Mutating a nanobody against a TonB family protein

The target was a TonB family protein from Spirosoma: MKTLILSLVAVALSMGQIHAQTLNDDHTFGEVVSKSIRYPELAHQQQKVSEAYVNFKVDAQGKITNMVILNASHVDKSFQQEINRVWQQLPPQSQKYQGDYVLPLSFVLDAKDKIKRAESDASILRQKSGQYTLLKEMVITGYL

The starting nanobody, numbered sequentially along its chain: EVQLVESGGGLVQAGGSLRLSCVASGITFDNGTQAWYRQPPGNERDWVATIFGDDLIYADSVKGRFTVSRDNAKNTLYLQMNSLEPEDTATYYCWDNKNQIWGQGTLVTVSS

Structure prediction before any mutation:
């Protein structure tokens, strides 16, 4: 009862208020990721785009661990390598962000473009629903 | 004994400059990843800048004013701080990713 009430209050506050202080909005995460991730040169030259669902944990000490790209079969190796490089180097986060997360990370060639999500990718997110906090999509633009 | 030791903090007037140093012992920085953080009085520790390999990234609040660099021969990380503002007053910490360790901090006070 109390655990369910606490869970509902946390979810309700998050849903009833735009998440003013989510992990993405914290500059130790959002700014670092957006400034560290680059459009891979080969992917840019080949005009490749992708949306990756990056699953990771922030542990009790603020360390980012357990990174997995949930839809890796739909993400070109160059993007996977760049995501791995950045995630291995992310600095410690505030301990208040302890939890499990999925970040939709999109590589596009025009800031106005949207990548059509495959149904199999949407299914992966649904199957894990409730096991993670879904972060706001982060967009990395390569520009033609 | 593995440690990071920051130095170069002090009192400076707004508009002034300081250079902070972080010397590593018991480990080597190599071309790994290190960062500078700062903790303003009464606030949480806050990210300032990161160096990883040849890449440098900065928090928007310090971009254009601060420069991070590393001298691998001296096993030393630097933070050059120019055009200092009172809001830059904080204890500055060095962090090493590989060993997951922090330095003890060096205090910077910027007077108006």
């Amino acid at each position: 009862m109390k655990t369910l009430i606490l869970s509902l209050v946390a979810v309700a506050l998050s849903m009833g208020q735009i998440h003013a202080q989510t992990l993405n909005d914290d500059h130790t995460f959002g700014e670092v990721v957006s400034k560290s991730i680059r459009y891979p040169e080969l992917a840019h030259q080949q005009q490749k785009v992708s949306e990756a669902y990056v699953n990771f944990k922030v542990d009790a000490q603020g360390k980012i661990t357990n990174m997995v790209i949930l839809n890796a079969s739909h993400v070109d190796k160059s993007f996977q390598q760049e995501i791995n490089r950045v995630w291995q180097q992310l600095p410690p986060q505030s301990q208040k962000y302890q939890g499990d997360y999925v970040l939709p990370l999109s590589f596009v060639l025009d800031a106005k473009d949207k990548i059509k999500r495959a149904e199999s990718d949407a299914s992966i997110l649904r199957q894990k629903s409730g096991q993670y906090t879904l972060l706001k999509e982060m967009v990395i633009t390569g520009y033609l | 004994e593995v440690q990071l030791v920051e130095s170069g903090g002090g009192l400076v007037q707004a508009g002034g400059s300081l250079r902070l140093s972080c010397v590593a012992s018991g480990i080597t920085f190599d071309n790994g990843t290190q960062a500078w953080y700062r903790q303003p009085p009464g606030n949480e520790r806050d990210w300032v800048a990161t160096i990883f390999g040849d890449d440098l990234i900065y928090a928007d609040s310090v971009k254009g004013r601060f420069t991070v660099s590393r001298d691998n021969a001296k096993n030393t990380l630097y933070l050059q701080m120019n055009s200092l503002e009172p809001e830059d007053t904080a204890t500055y910490y060095c962090w090493d990713n590989k060993n997951q360790i922090w330095g003890q901090g060096t205090l910077v006070t910027v007077s108006s």

All structures and all effects of mutations described here were predicted by computer, not measured.

Step 1. Two mutations in the binder's CDR2, isoleucine 57 to glutamate and tyrosine 58 to isoleucine, were together predicted to diminish binding. Ile57 had rested against the target's Val32 and Lys35, while the backbone of Tyr58 hydrogen-bonded to that same lysine. The variant could not be placed reliably on the target. Putting a charge beside the nonpolar valine may have been costly, but the two mutations were not separated. The starting design remained the incumbent, the best so far.

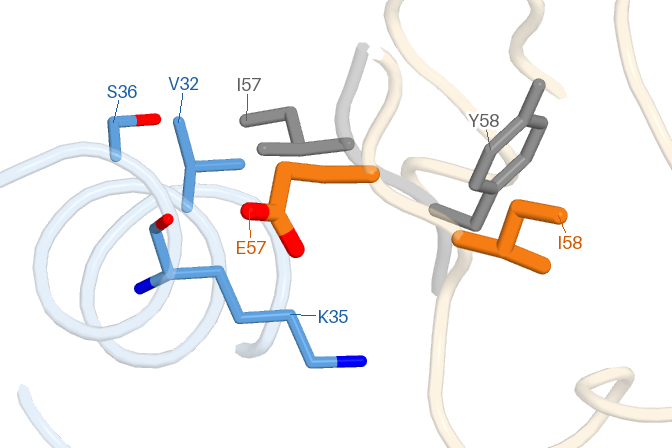
Isoleucine 57 to glutamate and tyrosine 58 to isoleucine, with old side chains in gray, new ones in orange, and the target's Val32, Lys35 and Ser36 in blue. The close-ups each come from a single predicted structure, whose polar contacts are dashed; the text goes by what most predictions agree on, which may be fewer bonds.

Step 2. Mutating tyrosine 58 to tryptophan left predicted binding about the same. The hydrogen bond to the target's Lys35 survived, plausibly because it came from the binder's backbone and needed no particular side chain. Nearby, the binder's Phe52 lost contact with the target's Ser36. The larger ring was not carried forward.

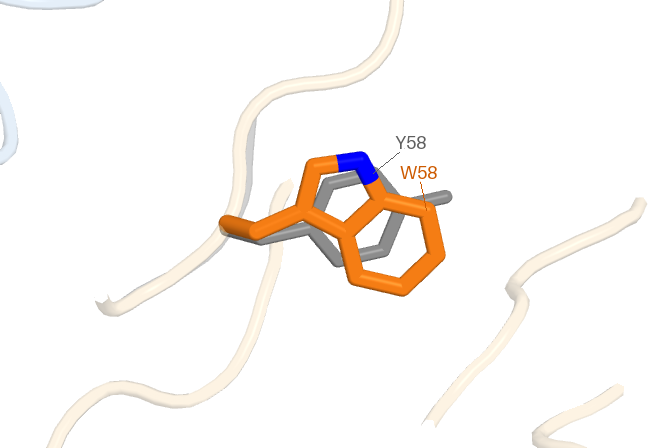
Tyrosine 58 to tryptophan, with no target residue near enough to be drawn.

Step 3. With phenylalanine 52 changed to asparagine, also in CDR2, the nanobody was predicted to bind worse. The ring had lain against Ser36 and Gln89, both in helices of the target, and without it no dependable binding pose emerged. A small polar amide probably could not cover the same surface, and the incumbent kept Phe52.

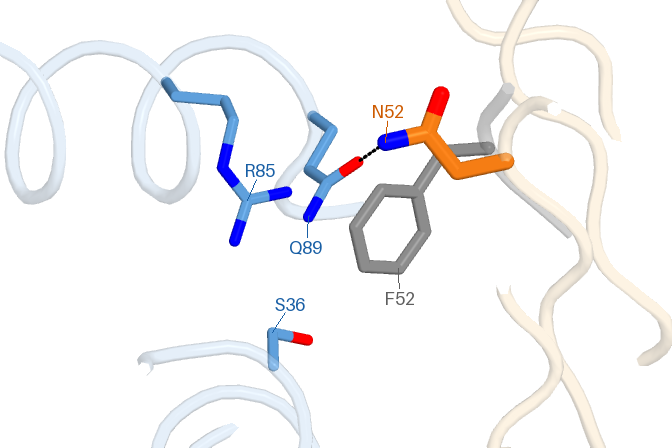
Phenylalanine 52 to asparagine, beside the target's Ser36, Arg85 and Gln89.

Step 4. Tyrosine 58 to glutamate made no real difference to predicted binding. Once again, the backbone kept its hydrogen bond to the target's Lys35. That a bulky aromatic and a flexible acid were both tolerated suggested that this side chain contributed little to the interface. The incumbent stayed as it was.

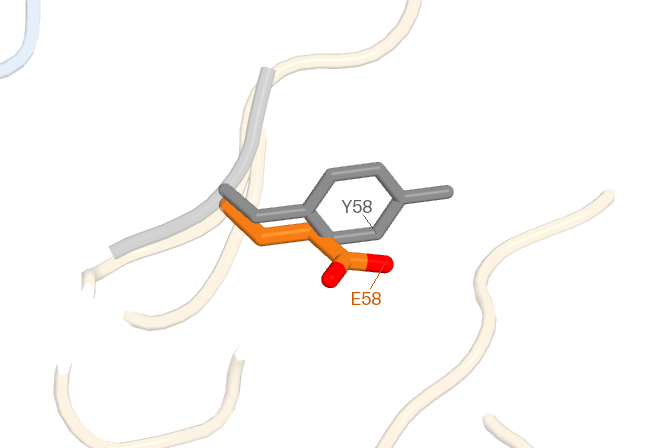
Tyrosine 58 to glutamate, with no target residue close enough to appear.

Step 5. The mutation of phenylalanine 52 to aspartate was predicted to diminish binding. As with asparagine, removing the ring that touched the target's Ser36 and Gln89 left the binder's placement uncertain. Aspartate is short and costly to take out of water, which likely made it a poor substitute for a broad nonpolar face. It was dropped.

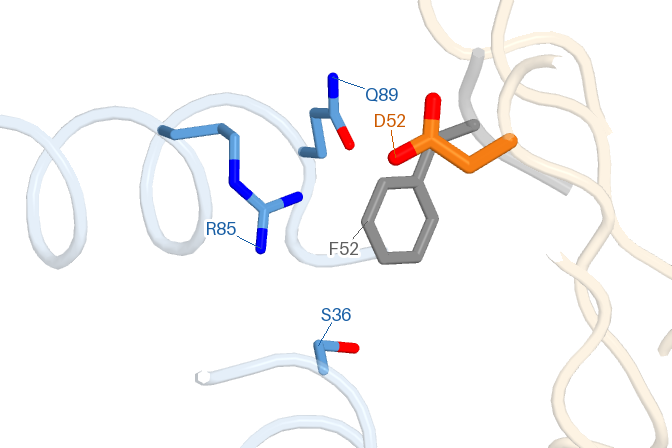
Phenylalanine 52 to aspartate, shown with the target's Ser36, Arg85 and Gln89.

Step 6. In CDR3, asparagine 97 to glycine was predicted to boost binding. Asn97 had hydrogen-bonded to the backbone of the target's Gln88, whereas glycine only grazed Gln88 and Gln89. The pose shifted, bringing the binder's Phe52 onto the target's Val32 and Lys35. The binder's Thr33 now bonded to Gln89 through backbone, and its Tyr37 lost contact with the target's Thr28 and Pro91. Removing a side chain may have let the nanobody settle into a better fit. This variant became the incumbent.

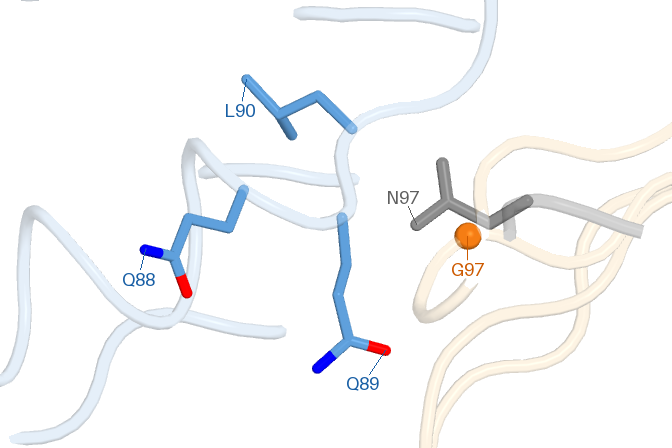
Asparagine 97 to glycine, next to the target's Gln88, Gln89 and Leu90.

Step 7. Changing threonine 33 to phenylalanine, in CDR1, gave a design predicted to bind far better. The backbone hydrogen bond to the target's Gln89 remained, and the new ring nestled against the target's Val32, Ser36, Val86 and Gln89. Elsewhere, the binder's Asp60 gained a hydrogen bond to the target's His27. The ring probably helped by bridging two helical stretches and covering valines that threonine was too short to reach. Phe33 joined Gly97 in the incumbent.

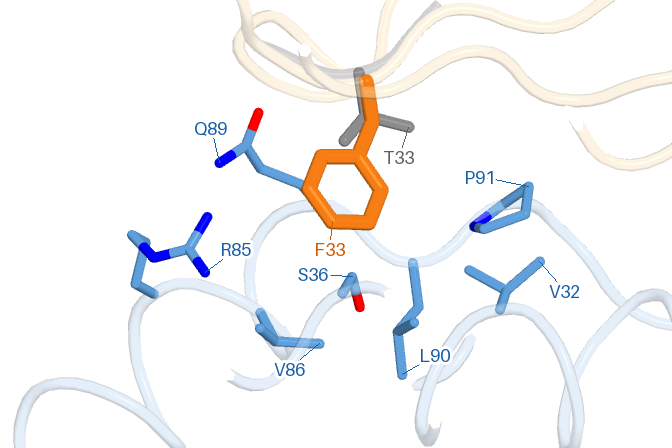
Threonine 33 to phenylalanine, among target residues including Val32, Ser36, Val86 and Gln89.

Step 8. A CDR2 pair, threonine 50 to valine and phenylalanine 52 to histidine, was predicted to diminish binding sharply. Position 50 exchanged its contact with the target's Val32 for one with Pro91. His52 touched and hydrogen-bonded to the target's Ser36 but lacked phenylalanine's contacts with Val32 and Lys35, and the binder's Trp47 and Asp60 both let go of the target's His27. Reduced cover on Val32 was a plausible cause, though neither mutation could be blamed alone. Both were discarded.

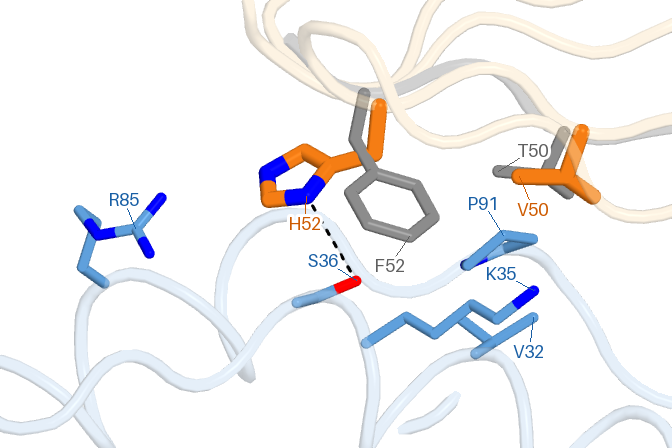
Threonine 50 to valine and phenylalanine 52 to histidine, with the target's Val32, Lys35, Ser36, Arg85 and Pro91.

Step 9. Aspartate 55 to glutamine and tyrosine 58 to leucine, both in CDR2, were jointly predicted to boost binding. Asp55 had formed a salt bridge with the target's Arg38 in the starting design, but by now it only brushed the target's Lys35. Glutamine, longer and able to donate a hydrogen bond, bonded to that lysine's backbone. Tyr58 had skimmed the target's His27, and Leu58 made no consistent contact. The new bond was a reasonable explanation, although it was not tested separately. Both mutations entered the incumbent.

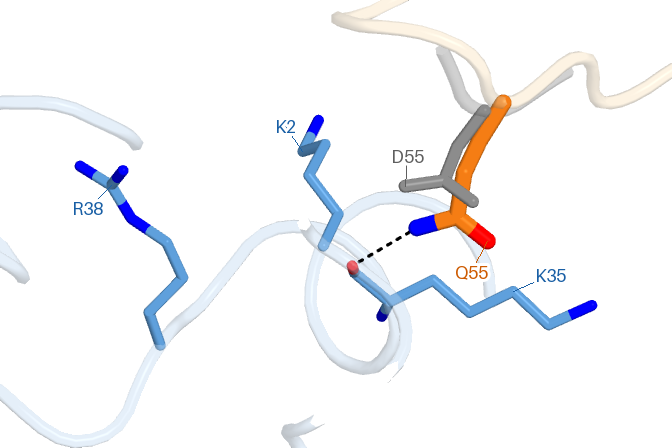
Aspartate 55 to glutamine, near the target's Lys2, Lys35 and Arg38.

Step 10. After phenylalanine 52 was mutated to tyrosine, the nanobody was predicted to bind worse. Tyrosine stayed against the target's Ser36 and gained a hydrogen bond to Arg85, but gave up Val32 and Lys35. The binder's Phe33 also lost the target's Val86, and Gln55 lost its bond to the target's backbone. Accommodating the added hydroxyl seemed to cost more in packing than the new bond repaid, so Phe52 stayed.

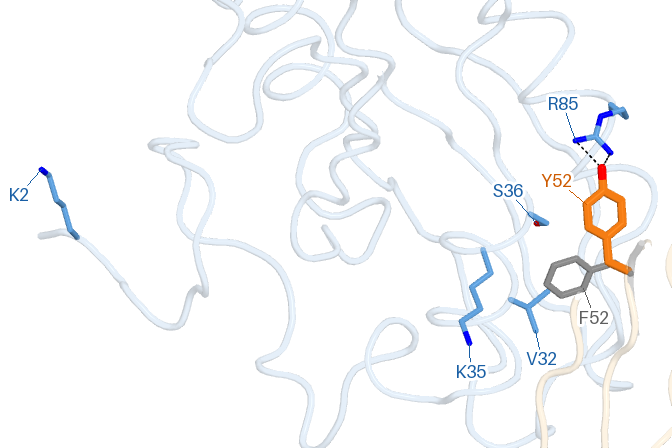
Phenylalanine 52 to tyrosine, with target residues including Val32, Lys35, Ser36 and Arg85.

Step 11. Combining threonine 50 to asparagine with glycine 53 to alanine in CDR2 was predicted to diminish binding greatly. Where Thr50 had leaned on the target's Val32, Asn50 hydrogen-bonded to Ser36. The binder's Phe33 lost its contacts with the target's Ser36 and Val86, along with its backbone bond to Gln89. Asparagine may have disturbed the seating of that ring. Position 53 had no lasting target contact in either form, but alanine could have altered the loop's shape. Neither mutation was kept.

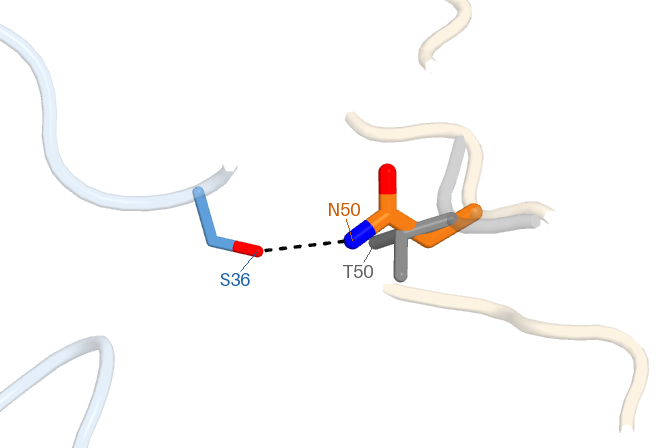
Threonine 50 to asparagine beside the target's Ser36, with the old binder laid onto the new pose.

Step 12. A variant carrying glutamine 55 to aspartate and glycine 97 to methionine was predicted to bind far worse. In the incumbent, Gln55 bonded to the backbone of the target's Lys35, and Gly97 lightly touched the target's Gln88 and Gln89. The variant had no trustworthy pose to compare. Losing a hydrogen-bond donor, crowding CDR3 with a long side chain, or both could have been responsible. The incumbent stood.

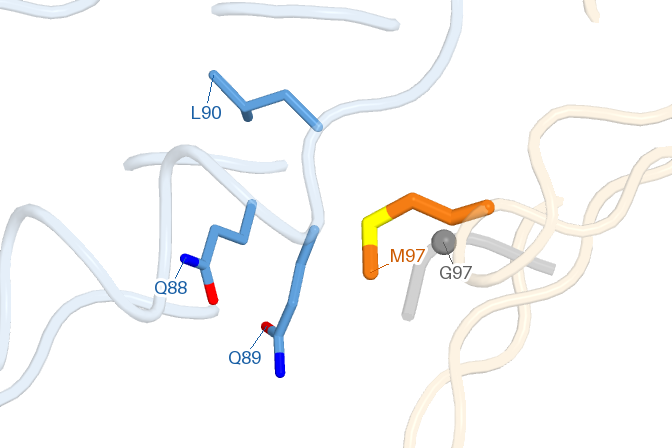
Glycine 97 to methionine, next to the target's Gln88, Gln89 and Leu90.

Step 13. Phenylalanine 33 to tryptophan, made alongside leucine 58 to lysine, was predicted to diminish binding. Tryptophan kept all of phenylalanine's contacts and added the target's Leu90. Lys58 just reached the target's His27, where leucine had made no consistent contact. These contacts did not explain the decline, and the pair was set aside.

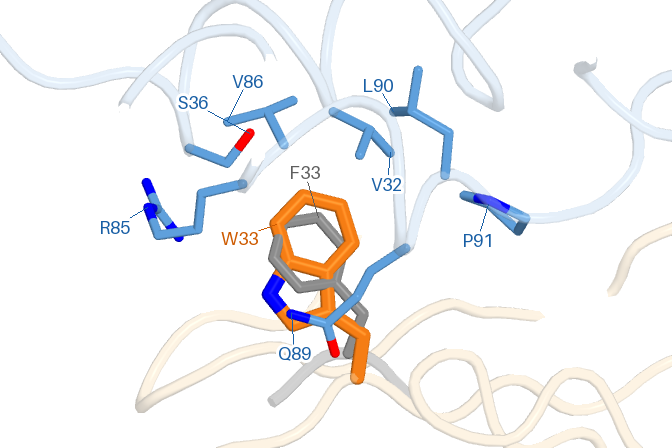
Phenylalanine 33 to tryptophan, among target residues including Val32, Ser36, Val86, Gln89 and Leu90.

Step 14. With threonine 50 changed to proline and glycine 97 to glutamate, the design was predicted to bind much worse. Thr50 had touched the target's Val32, and Gly97 had sat at the edge of the target's Gln88 and Gln89, but the variant found no convincing placement. Proline might have distorted the binder's backbone, while glutamate added bulk and charge close to the target. Their effects could not be told apart, and both were dropped.

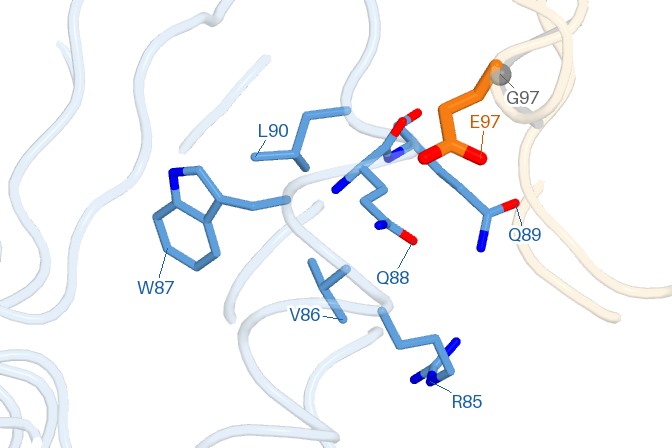
Glycine 97 to glutamate near target residues Arg85 through Leu90, with the variant laid onto the earlier design's pose.

Step 15. The single mutation of glycine 97 to asparagine, restoring the starting residue, was predicted to diminish binding steeply. Glycine's faint contact with the target's Gln88 and Gln89 gave way to a complex that could not be modelled with confidence. Asparagine had been accommodated in the starting design, so the shifted pose and later mutations may have come to depend on glycine's small size or backbone freedom. The incumbent kept Gly97.

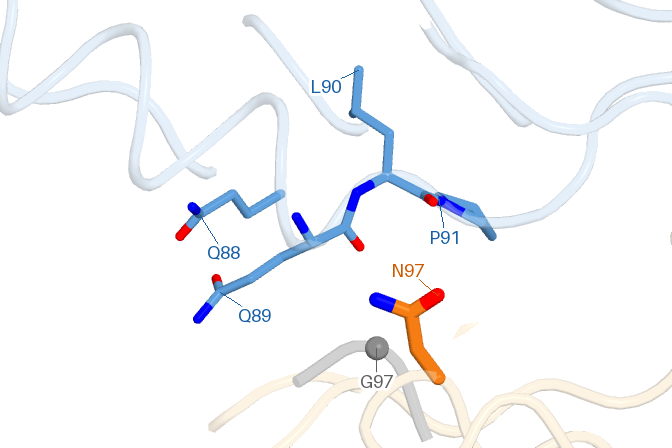
Glycine 97 to asparagine, with the target's Gln88, Gln89, Leu90 and Pro91.

Step 16. Pairing phenylalanine 52 to leucine with glycine 97 to proline gave a nanobody predicted to bind far worse. Phe52 had covered the target's Val32, Lys35 and Ser36, and Gly97 had skirted its Gln88 and Gln89. The new contacts were too uncertain to read. Leucine is nonpolar but lacks a flat ring, and proline restricts a backbone that glycine leaves free, so either could have contributed. Neither was adopted.

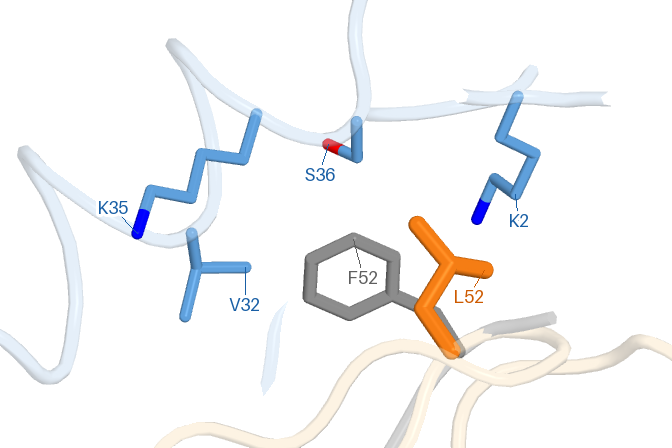
Phenylalanine 52 to leucine near the target's Lys2, Val32, Lys35 and Ser36, with the variant laid onto the earlier design's pose.

The best design overall was the incumbent from step 9, which carried threonine 33 to phenylalanine, aspartate 55 to glutamine, tyrosine 58 to leucine and asparagine 97 to glycine. It was predicted to bind far better than the starting nanobody, with a confidently modelled interface.

Its sequence was: EVQLVESGGGLVQAGGSLRLSCVASGITFDNGFQAWYRQPPGNERDWVATIFGDQLILADSVKGRFTVSRDNAKNTLYLQMNSLEPEDTATYYCWDGKNQIWGQGTLVTVSS

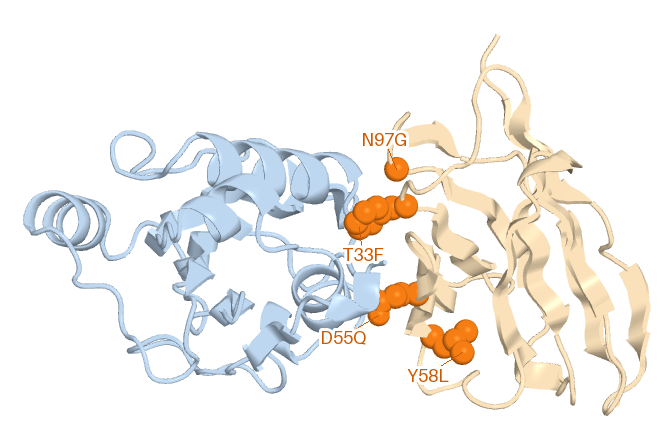
The whole final complex, with the target in pale blue, the binder in pale orange, and side chains that differ from the start as orange spheres.

For this target, the predictions favored nonpolar cover over the helical surface around its Val32, Ser36 and Val86. Phenylalanines at binder positions 33 and 52 supplied much of it, with Thr50 and Ile57 also resting on Val32. The binder's Tyr37, Trp95 and Trp102 met the target's loop around Pro92, while its Trp47 and Asp60 engaged the target's His27, though none of these was mutated. The predictions also favored glycine at binder position 97 and, less certainly, a hydrogen-bond donor such as glutamine at 55. Position 58 tolerated varied side chains.

The clearest changes to avoid were polar replacements for the binder's Phe52, even tyrosine, and a return to asparagine at 97. Other side chains at 97, replacements for Thr50, glutamate at 57 and tryptophan at 33 were disfavored only in pairs, so the case against each was weaker. Throughout, the predictions favored keeping the packing on the target's Val32 over trading it for a new hydrogen bond.